A leucine on one of the target's helices is the landmark of this site, ringed by greasy and aromatic side chains of the starting nanobody. The target is a KH domain-containing protein from a Granulicella species, and the sequence may cover just one domain.

Target: MEHSKDIADAITTLIKLMVDHPEGVRVECVPITDGSSLRISVDAADIGKVIGKQGRTARSLRILVTAMGMASKQRISLDIQE

Starting nanobody: QVQLQESGGGVVGPGGSLRLACAFSGRTDRFYIIAWFRQTPGEERDFVAAILMSGDAASYGDFVEGRFTITRDNAKNTVNLQMNFLKPEDTADYYCAAPPKSKDSGIYAYWGQGTQVTVSS

Co-folded model of the target and the binder:
């Protein structure tokens, strides 16, 4: 449980660094089976930076978050809200 | 407590390659991720790549299009960015950053000083 908050903070900060409007980044941690889902929304002008062409950036961020969760023995997923 | 230093920048012709390194030291147990960003004066910051400290996964910015590879070198305590097929548009200051695991320290992210990459046309 403690690592879930740390992972959420780290990913939120990374996304804030990626976007032009960090003040528009919102994070919601939602319980799921055996872990948490991190629901993240960004300013509409920034969605392309987070999603990328054909969703490539979003997919790689989801893989990164999943790997962080596995290292902490938690199921953690990233859900980027459009 | 955490120090980051970039190296490996320089001048290269179009289509060339450079290898950047981000050397990290101090309380490295304080972060999960090291990331690369770039910025040209008067422009917005671009996300380049991020890697887990475990080395198990990486993420890339959209413009990278398979040209860059981020890796970790445990022996040297570096995170490296191999940049291939460089274009004039890649000209920028390149920075590494480490978002902390917790914001309790008051630190938003640890940053290096930057290294300049210039791709001359």
């Amino acid at each position: 449980m403690e690592h879930s908050k740390d992972i959420a903070d780290a990913i939120t900060t990374l996304i804030k660094l990626m976007v032009d409007h960090p003040e528009g980044v919102r994070v919601e941690c939602v319980p799921i089976t055996d872990g948490s889902s991190l629901r993240i929304s960004v300013d509409a002008a920034d969605i392309g930076k987070v999603i990328g062409k054909q969703g490539r950036t979003a997919r790689s961020l989801r893989i990164l978050v999943t790997a962080m969760g596995m290292a902490s023995k938690q199921r953690i997923s990233l859900d980027i809200q459009e | 407590q955490v120090q980051l230093q970039e190296s490996g920048g320089g001048v290269v012709g179009p289509g060339g390659s450079l290898r950047l390194a981000c050397a990290f030291s101090g309380r490295t147990d304080r972060f999960y991720i090291i990331a690369w960003f770039r910025q040209t004066p008067g422009e917005e910051r671009d996300f380049v790549a991020a890697i887990l400290m475990s080395g198990d996964a990486a993420s890339y910015g959209d413009f990278v299009e398979g040209r860059f590879t981020i890796t970790r070198d445990n022996a040297k305590n570096t995170v490296n960015l191999q940049m291939n097929f460089l274009k004039p548009e890649d000209t920028a200051d390149y920075y590494c950053a480490a978002p902390p695991k917790s914001k309790d320290s008051g630190i938003y992210a640890y940053w290096g000083q930057g290294t300049q990459v210039t791709v001359s046309s």

That leucine is the target's L17. Numbering runs sequentially along each chain, without an antibody scheme. All structures and binding changes here are computed, with nothing measured at the bench. Each round makes swaps in the parent sequence, the best design so far, and is judged against it.

## Round 1: All three CDRs

Q: What do Y32I in CDR1, A58S in CDR2 and P99I in CDR3 do together?

A: The variant outperforms the starting design in silico and becomes the parent sequence. Where proline meets only the target's T13, isoleucine spreads over A10, T13, L14 and L17, a plausible gain on this largely nonpolar helix face. Binder position 32 keeps target M68 but gives up D6 and I7, while 58 stays at the fringe. No swap can be credited alone.

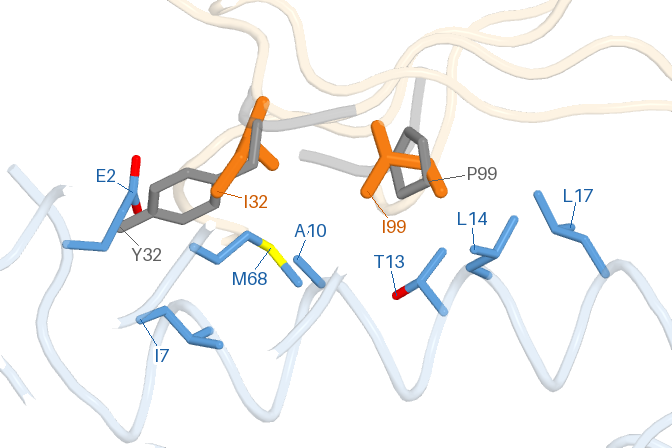
P99I and Y32I near target A10, T13, L14, L17 and M68, with old side chains gray, new ones orange and target residues blue. Dashes in these pictures mark polar contacts in a single prediction; only those that persist from model to model count as bonds in the text.

## Round 2: Position 102

Q: How does S102R in CDR3 fare?

A: Predicted binding is about unchanged, so the parent sequence stays. The serine has no steady partner, and arginine only grazes the target's D6. The opposite charges probably meet too loosely to matter.

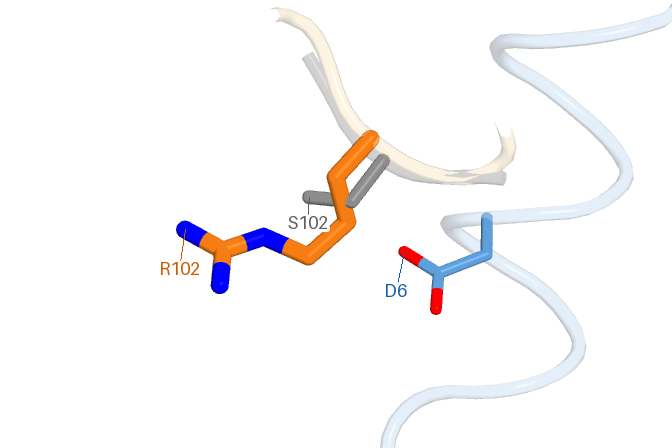
S102R beside target D6.

## Round 3: Valine and histidine

Q: What follows from I32V in CDR1 with I99H in CDR3?

A: The pair is predicted to bind far more weakly and is dropped. Histidine hydrogen-bonds to the target's T13 and the backbone of D9 and A10, but lets go of L14 and L17. Valine trades target M68 for A10. The new polar bonds seem a poor substitute for covering the leucines, though valine may share the blame.

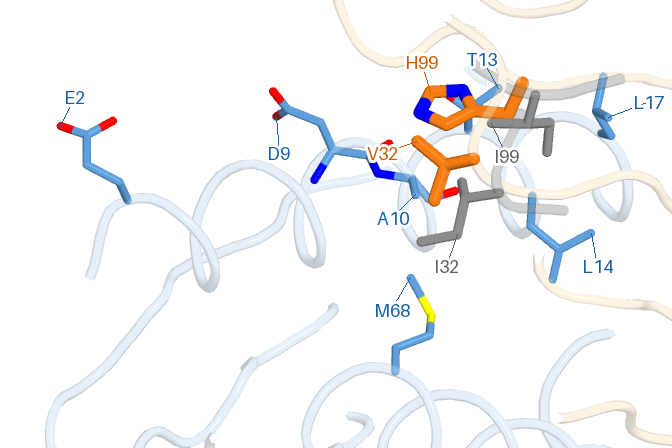
I99H and I32V with target D9, A10, T13, L14, L17 and M68.

## Round 4: Position 54

Q: What does S54R in CDR2 change?

A: This design is predicted to bind better and takes over as the parent sequence. Neither serine nor arginine touches the target steadily, and binder I32 loses its contact with target M68. The contacts do not explain the gain.

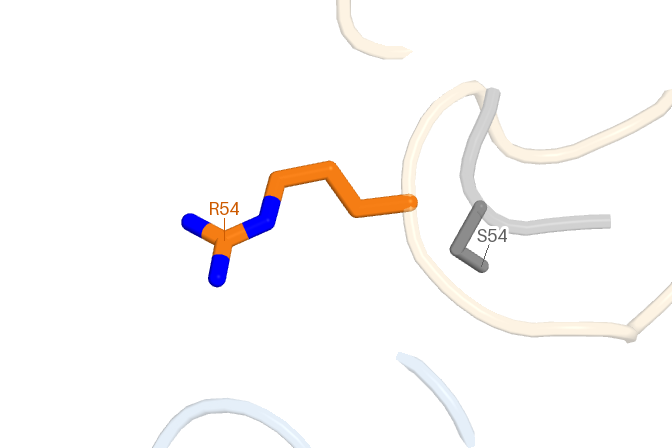
S54R, with no target residue near enough to be drawn.

## Round 5: Position 35

Q: What happens with A35F in CDR1?

A: It underperforms in silico by a wide margin and is discarded. Alanine only brushes the target's L14, whereas phenylalanine presses on L14 and L17. However, binder F37 loses L17 and M18, and binder A50 loses L14. The ring apparently crowds out neighbours that already cover this patch.

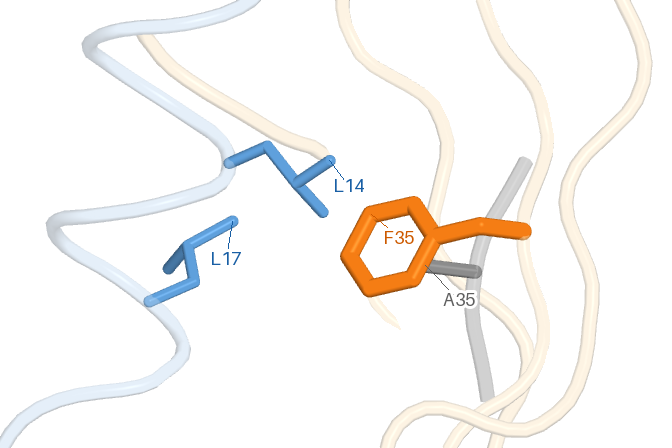
A35F against target L14 and L17.

## Round 6: Position 59

Q: How does S59N in CDR2 compare?

A: Asparagine is predicted to bind worse, so serine stays. The hydrogen bond to the target's S60 survives, but packing shifts from L64 to L61, and binder D62 loses its backbone hydrogen bond to target T57. A larger side chain may disturb a close fit along this helix.

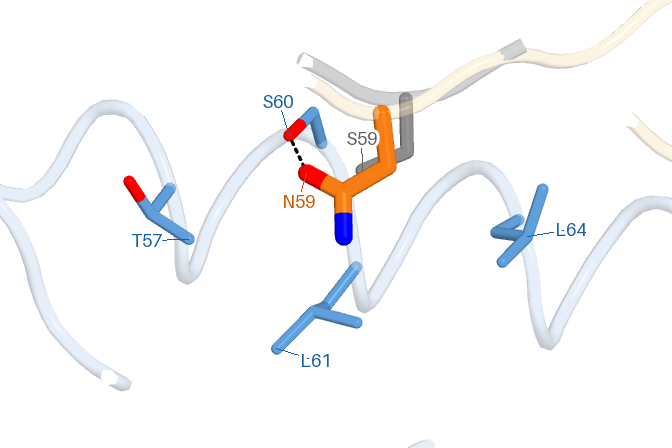
S59N with target T57, S60, L61 and L64.

## Round 7: Position 108

Q: What comes of Y108W in CDR3?

A: The variant is roughly level with the parent sequence in silico and is not adopted. Tyrosine skims the target's T13, while tryptophan rests on K16 and P22. Extra contact at this edge of the site seems to add little.

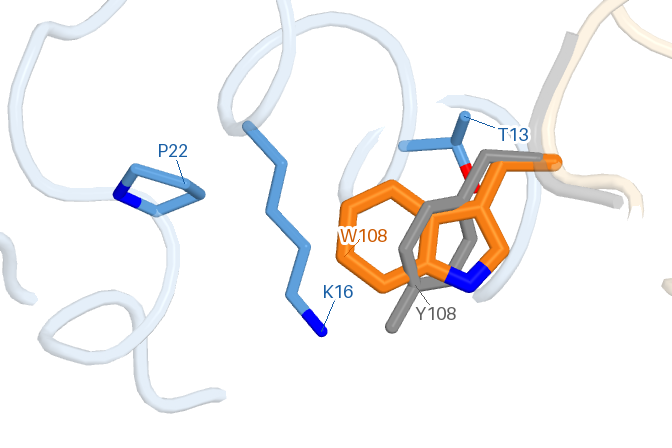
Y108W near target T13, K16 and P22.

## Round 8: Glycine, serine and proline

Q: What is the effect of T28G in CDR1, G55S in CDR2 and A109P in CDR3?

A: Together they are predicted to bind more weakly, and none is kept. Binder position 28 stays clear of the target, and S55 just reaches target A67. Proline settles on T13 and L17, which alanine hardly engages, but binder I99 loses L17 and binder A57 loses L64. Competition for L17 is one possible cause.

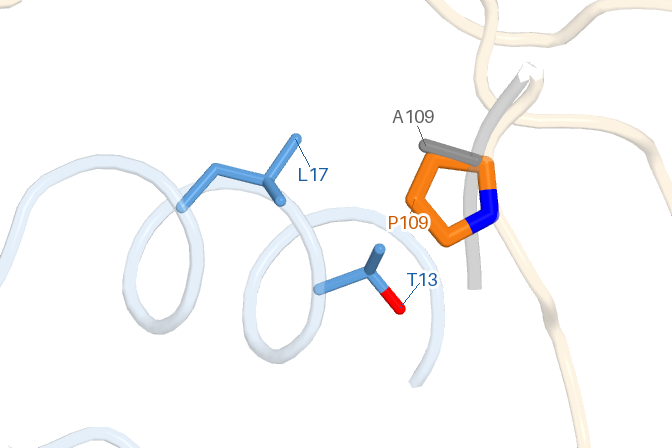
A109P beside target T13 and L17.

## Round 9: Two serines

Q: How do L52S and G55S in CDR2 perform?

A: The pair is predicted to bind more tightly, making this the new parent sequence. Binder position 52 releases the target's L64 and A67 but keeps M68, and S55 lightly touches A67, M68 and A71. Binder S59 gains packing and a hydrogen bond to the backbone of target L61, and binder D62 gains R56. Less bulk at 52 may let the loop settle against the helix, although the swaps are not separated here.

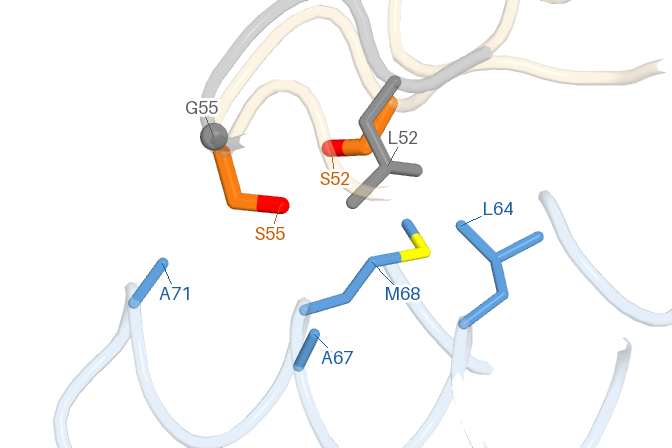
L52S and G55S with target L64, A67, M68 and A71.

## Round 10: Positions 52 and 57

Q: What about S52K with A57S, both in CDR2?

A: The variant is predicted to bind much worse and is set aside. Lysine keeps the target's M68 and forms a salt bridge with E2, but position 57 comes off L64. Binder S59 loses its hydrogen bonds to S60 and L61, and binder A50 loses L14. The salt bridge does not appear to repay this disruption.

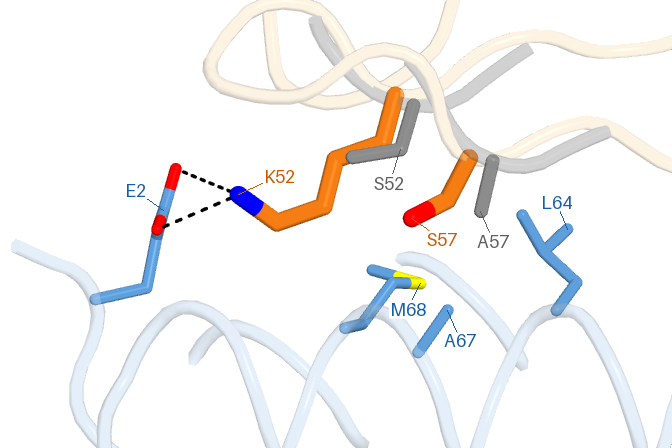
S52K and A57S with target E2, L64, A67 and M68.

## Round 11: Positions 97 and 106

Q: Where do A97L and G106A in CDR3 leave the design?

A: It underperforms in silico, so the parent sequence stands. Position 106 makes no steady contact either way. Leucine turns a glancing touch on the target's L17 into packing, and binder F37 and F47 gain L14. Yet binder I99 loses L17, R45 loses its hydrogen bond to that residue's backbone, and D62 loses target R56. Crowding is again a reasonable inference.

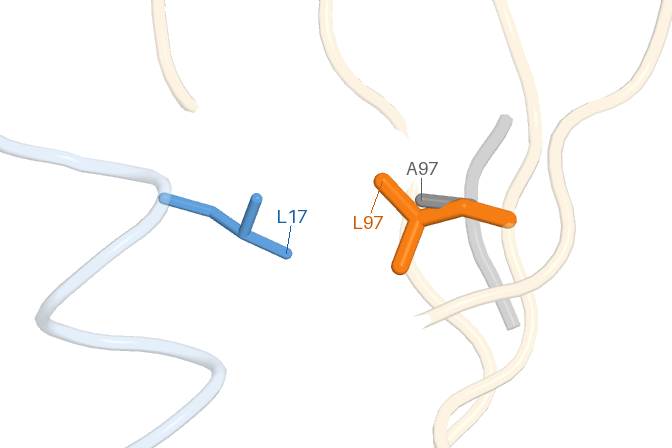
A97L against target L17.

## Round 12: Two leucines and a histidine

Q: What results from I33L in CDR1, S52L in CDR2 and I99H in CDR3?

A: Predicted binding is far weaker, and the swaps are dropped. Histidine again hydrogen-bonds to the target's T13 while leaving L14 and L17. Binder position 33 keeps A10 but loses M68. Leucine at 52 regains target L64, as binder A57 loses L64 and S59 loses L61. Any of these could contribute.

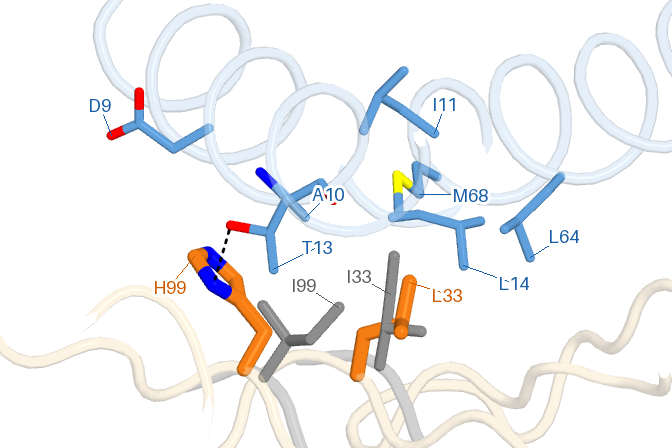
I99H and I33L with target D9, A10, T13, L14 and M68.

## Round 13: Positions 55 and 102

Q: How does the design respond to S55R in CDR2 and S102N in CDR3?

A: It is predicted to bind worse, and both serines remain. Arginine lies against the target's M70 and A71, nonpolar residues that offer its charge no partner. Binder S102 rests on target D9 in this parent sequence, while asparagine only skims K5, D6 and D9. Either change might account for the decline.

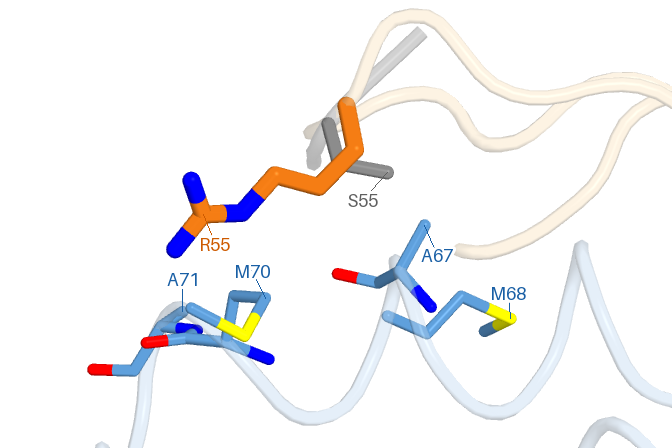
S55R near target A67, M68, M70 and A71.

## Round 14: Positions 52 and 109

Q: What do S52L in CDR2 and A109I in CDR3 bring?

A: They underperform in silico and are not carried forward. Isoleucine adds packing on the target's T13 and L17, and leucine recovers L64 and A67. Binder I33 shifts from M68 to L14, and S59 once more loses L61. That recurring loss suggests bulk at 52 hinders the fit at 59, though 109 may matter too.

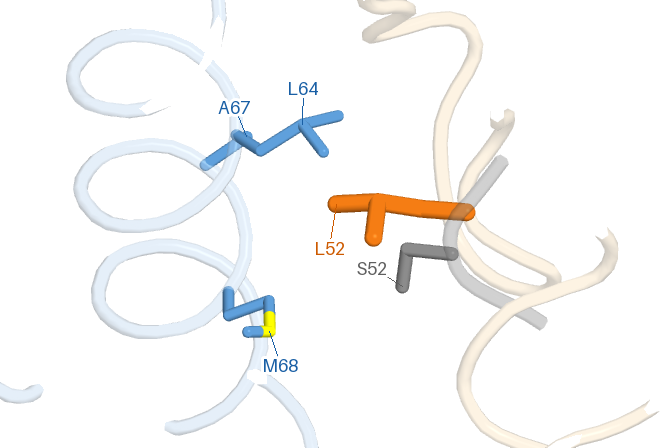
S52L with target L64, A67 and M68.

## Round 15: Two aromatics

Q: What happens when S59W in CDR2 joins I99F in CDR3?

A: The variant is predicted to bind far worse and is discarded. The modelling finds no reliable placement for it, so new contacts cannot be read. In the parent sequence, S59 nestles against the target's S60, L61 and L64, and I99 covers A10, T13, L14 and L17. One or both rings may be too large.

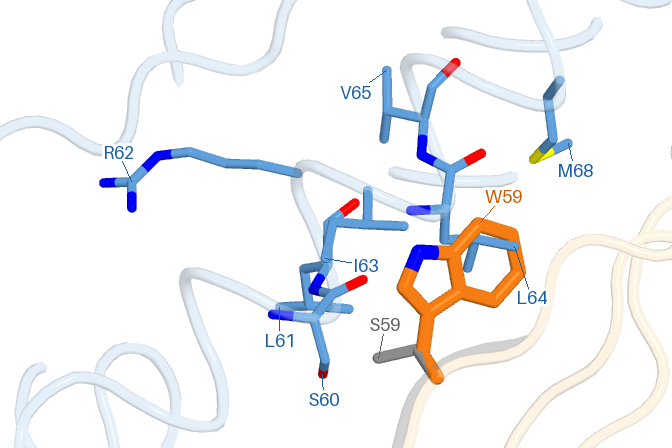
S59W laid onto the parent sequence's pose, among target S60, L61, L64 and M68.

## Round 16: Tyrosine and proline

Q: What is the outcome of I32Y in CDR1 with I99P in CDR3?

A: Restoring these starting residues underperforms heavily in silico, so both isoleucines stay. Tyrosine keeps the target's D6 and A10 and adds M68, but proline retreats to T13 alone. Binder E65 also loses its salt bridge with target R56. Lost packing at 99 is the likelier cause, though it is not isolated.

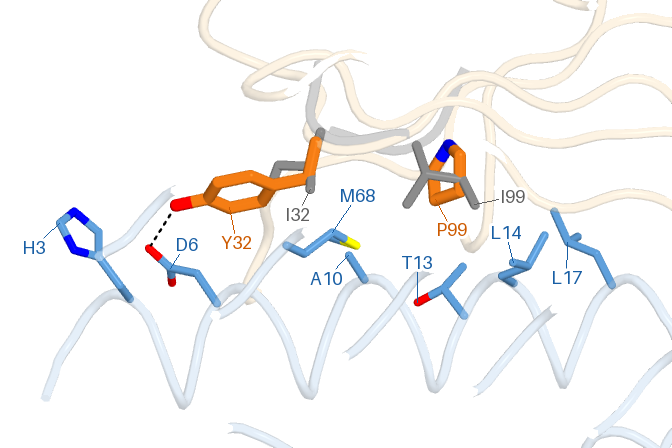
I32Y and I99P with target D6, A10, T13, L14, L17 and M68.

## What this target wants

The best design comes from round 9 and carries Y32I, L52S, S54R, G55S, A58S and P99I. It is predicted to bind far better than the start, with a confidently modelled interface.

Final nanobody: QVQLQESGGGVVGPGGSLRLACAFSGRTDRFIIIAWFRQTPGEERDFVAAISMRSDASSYGDFVEGRFTITRDNAKNTVNLQMNFLKPEDTADYYCAAIPKSKDSGIYAYWGQGTQVTVSS

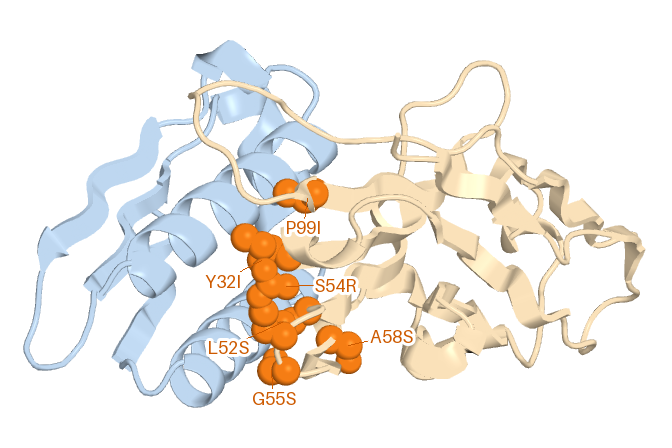
The whole final complex, with the target pale blue, the binder pale orange and side chains that differ from the start as orange spheres.

The predictions favor nonpolar cover for the target's A10, L14, L17 and M18, supplied by binder I99, I33 and A50 with framework F37, F47 and W111. Isoleucine looks best at 99, though always tested alongside other swaps. Along target S60 to M68, they favor small binder residues: serine at 52, 55 and 59, and alanine at 57. Framework polar contacts, never varied here, complete the interface: R45 with the target's L17 backbone, D62 with K53 and T57, E44 with K49, and E65 with R56. Arginine at binder 54 is favored for no visible reason.

The predictions disfavor a ring at binder 35 and enlargement of 59, and, less conclusively, added bulk at 52, 97 or 109 and histidine or proline at 99. On this modelled surface, a new contact seems a poor bargain when it displaces an established one.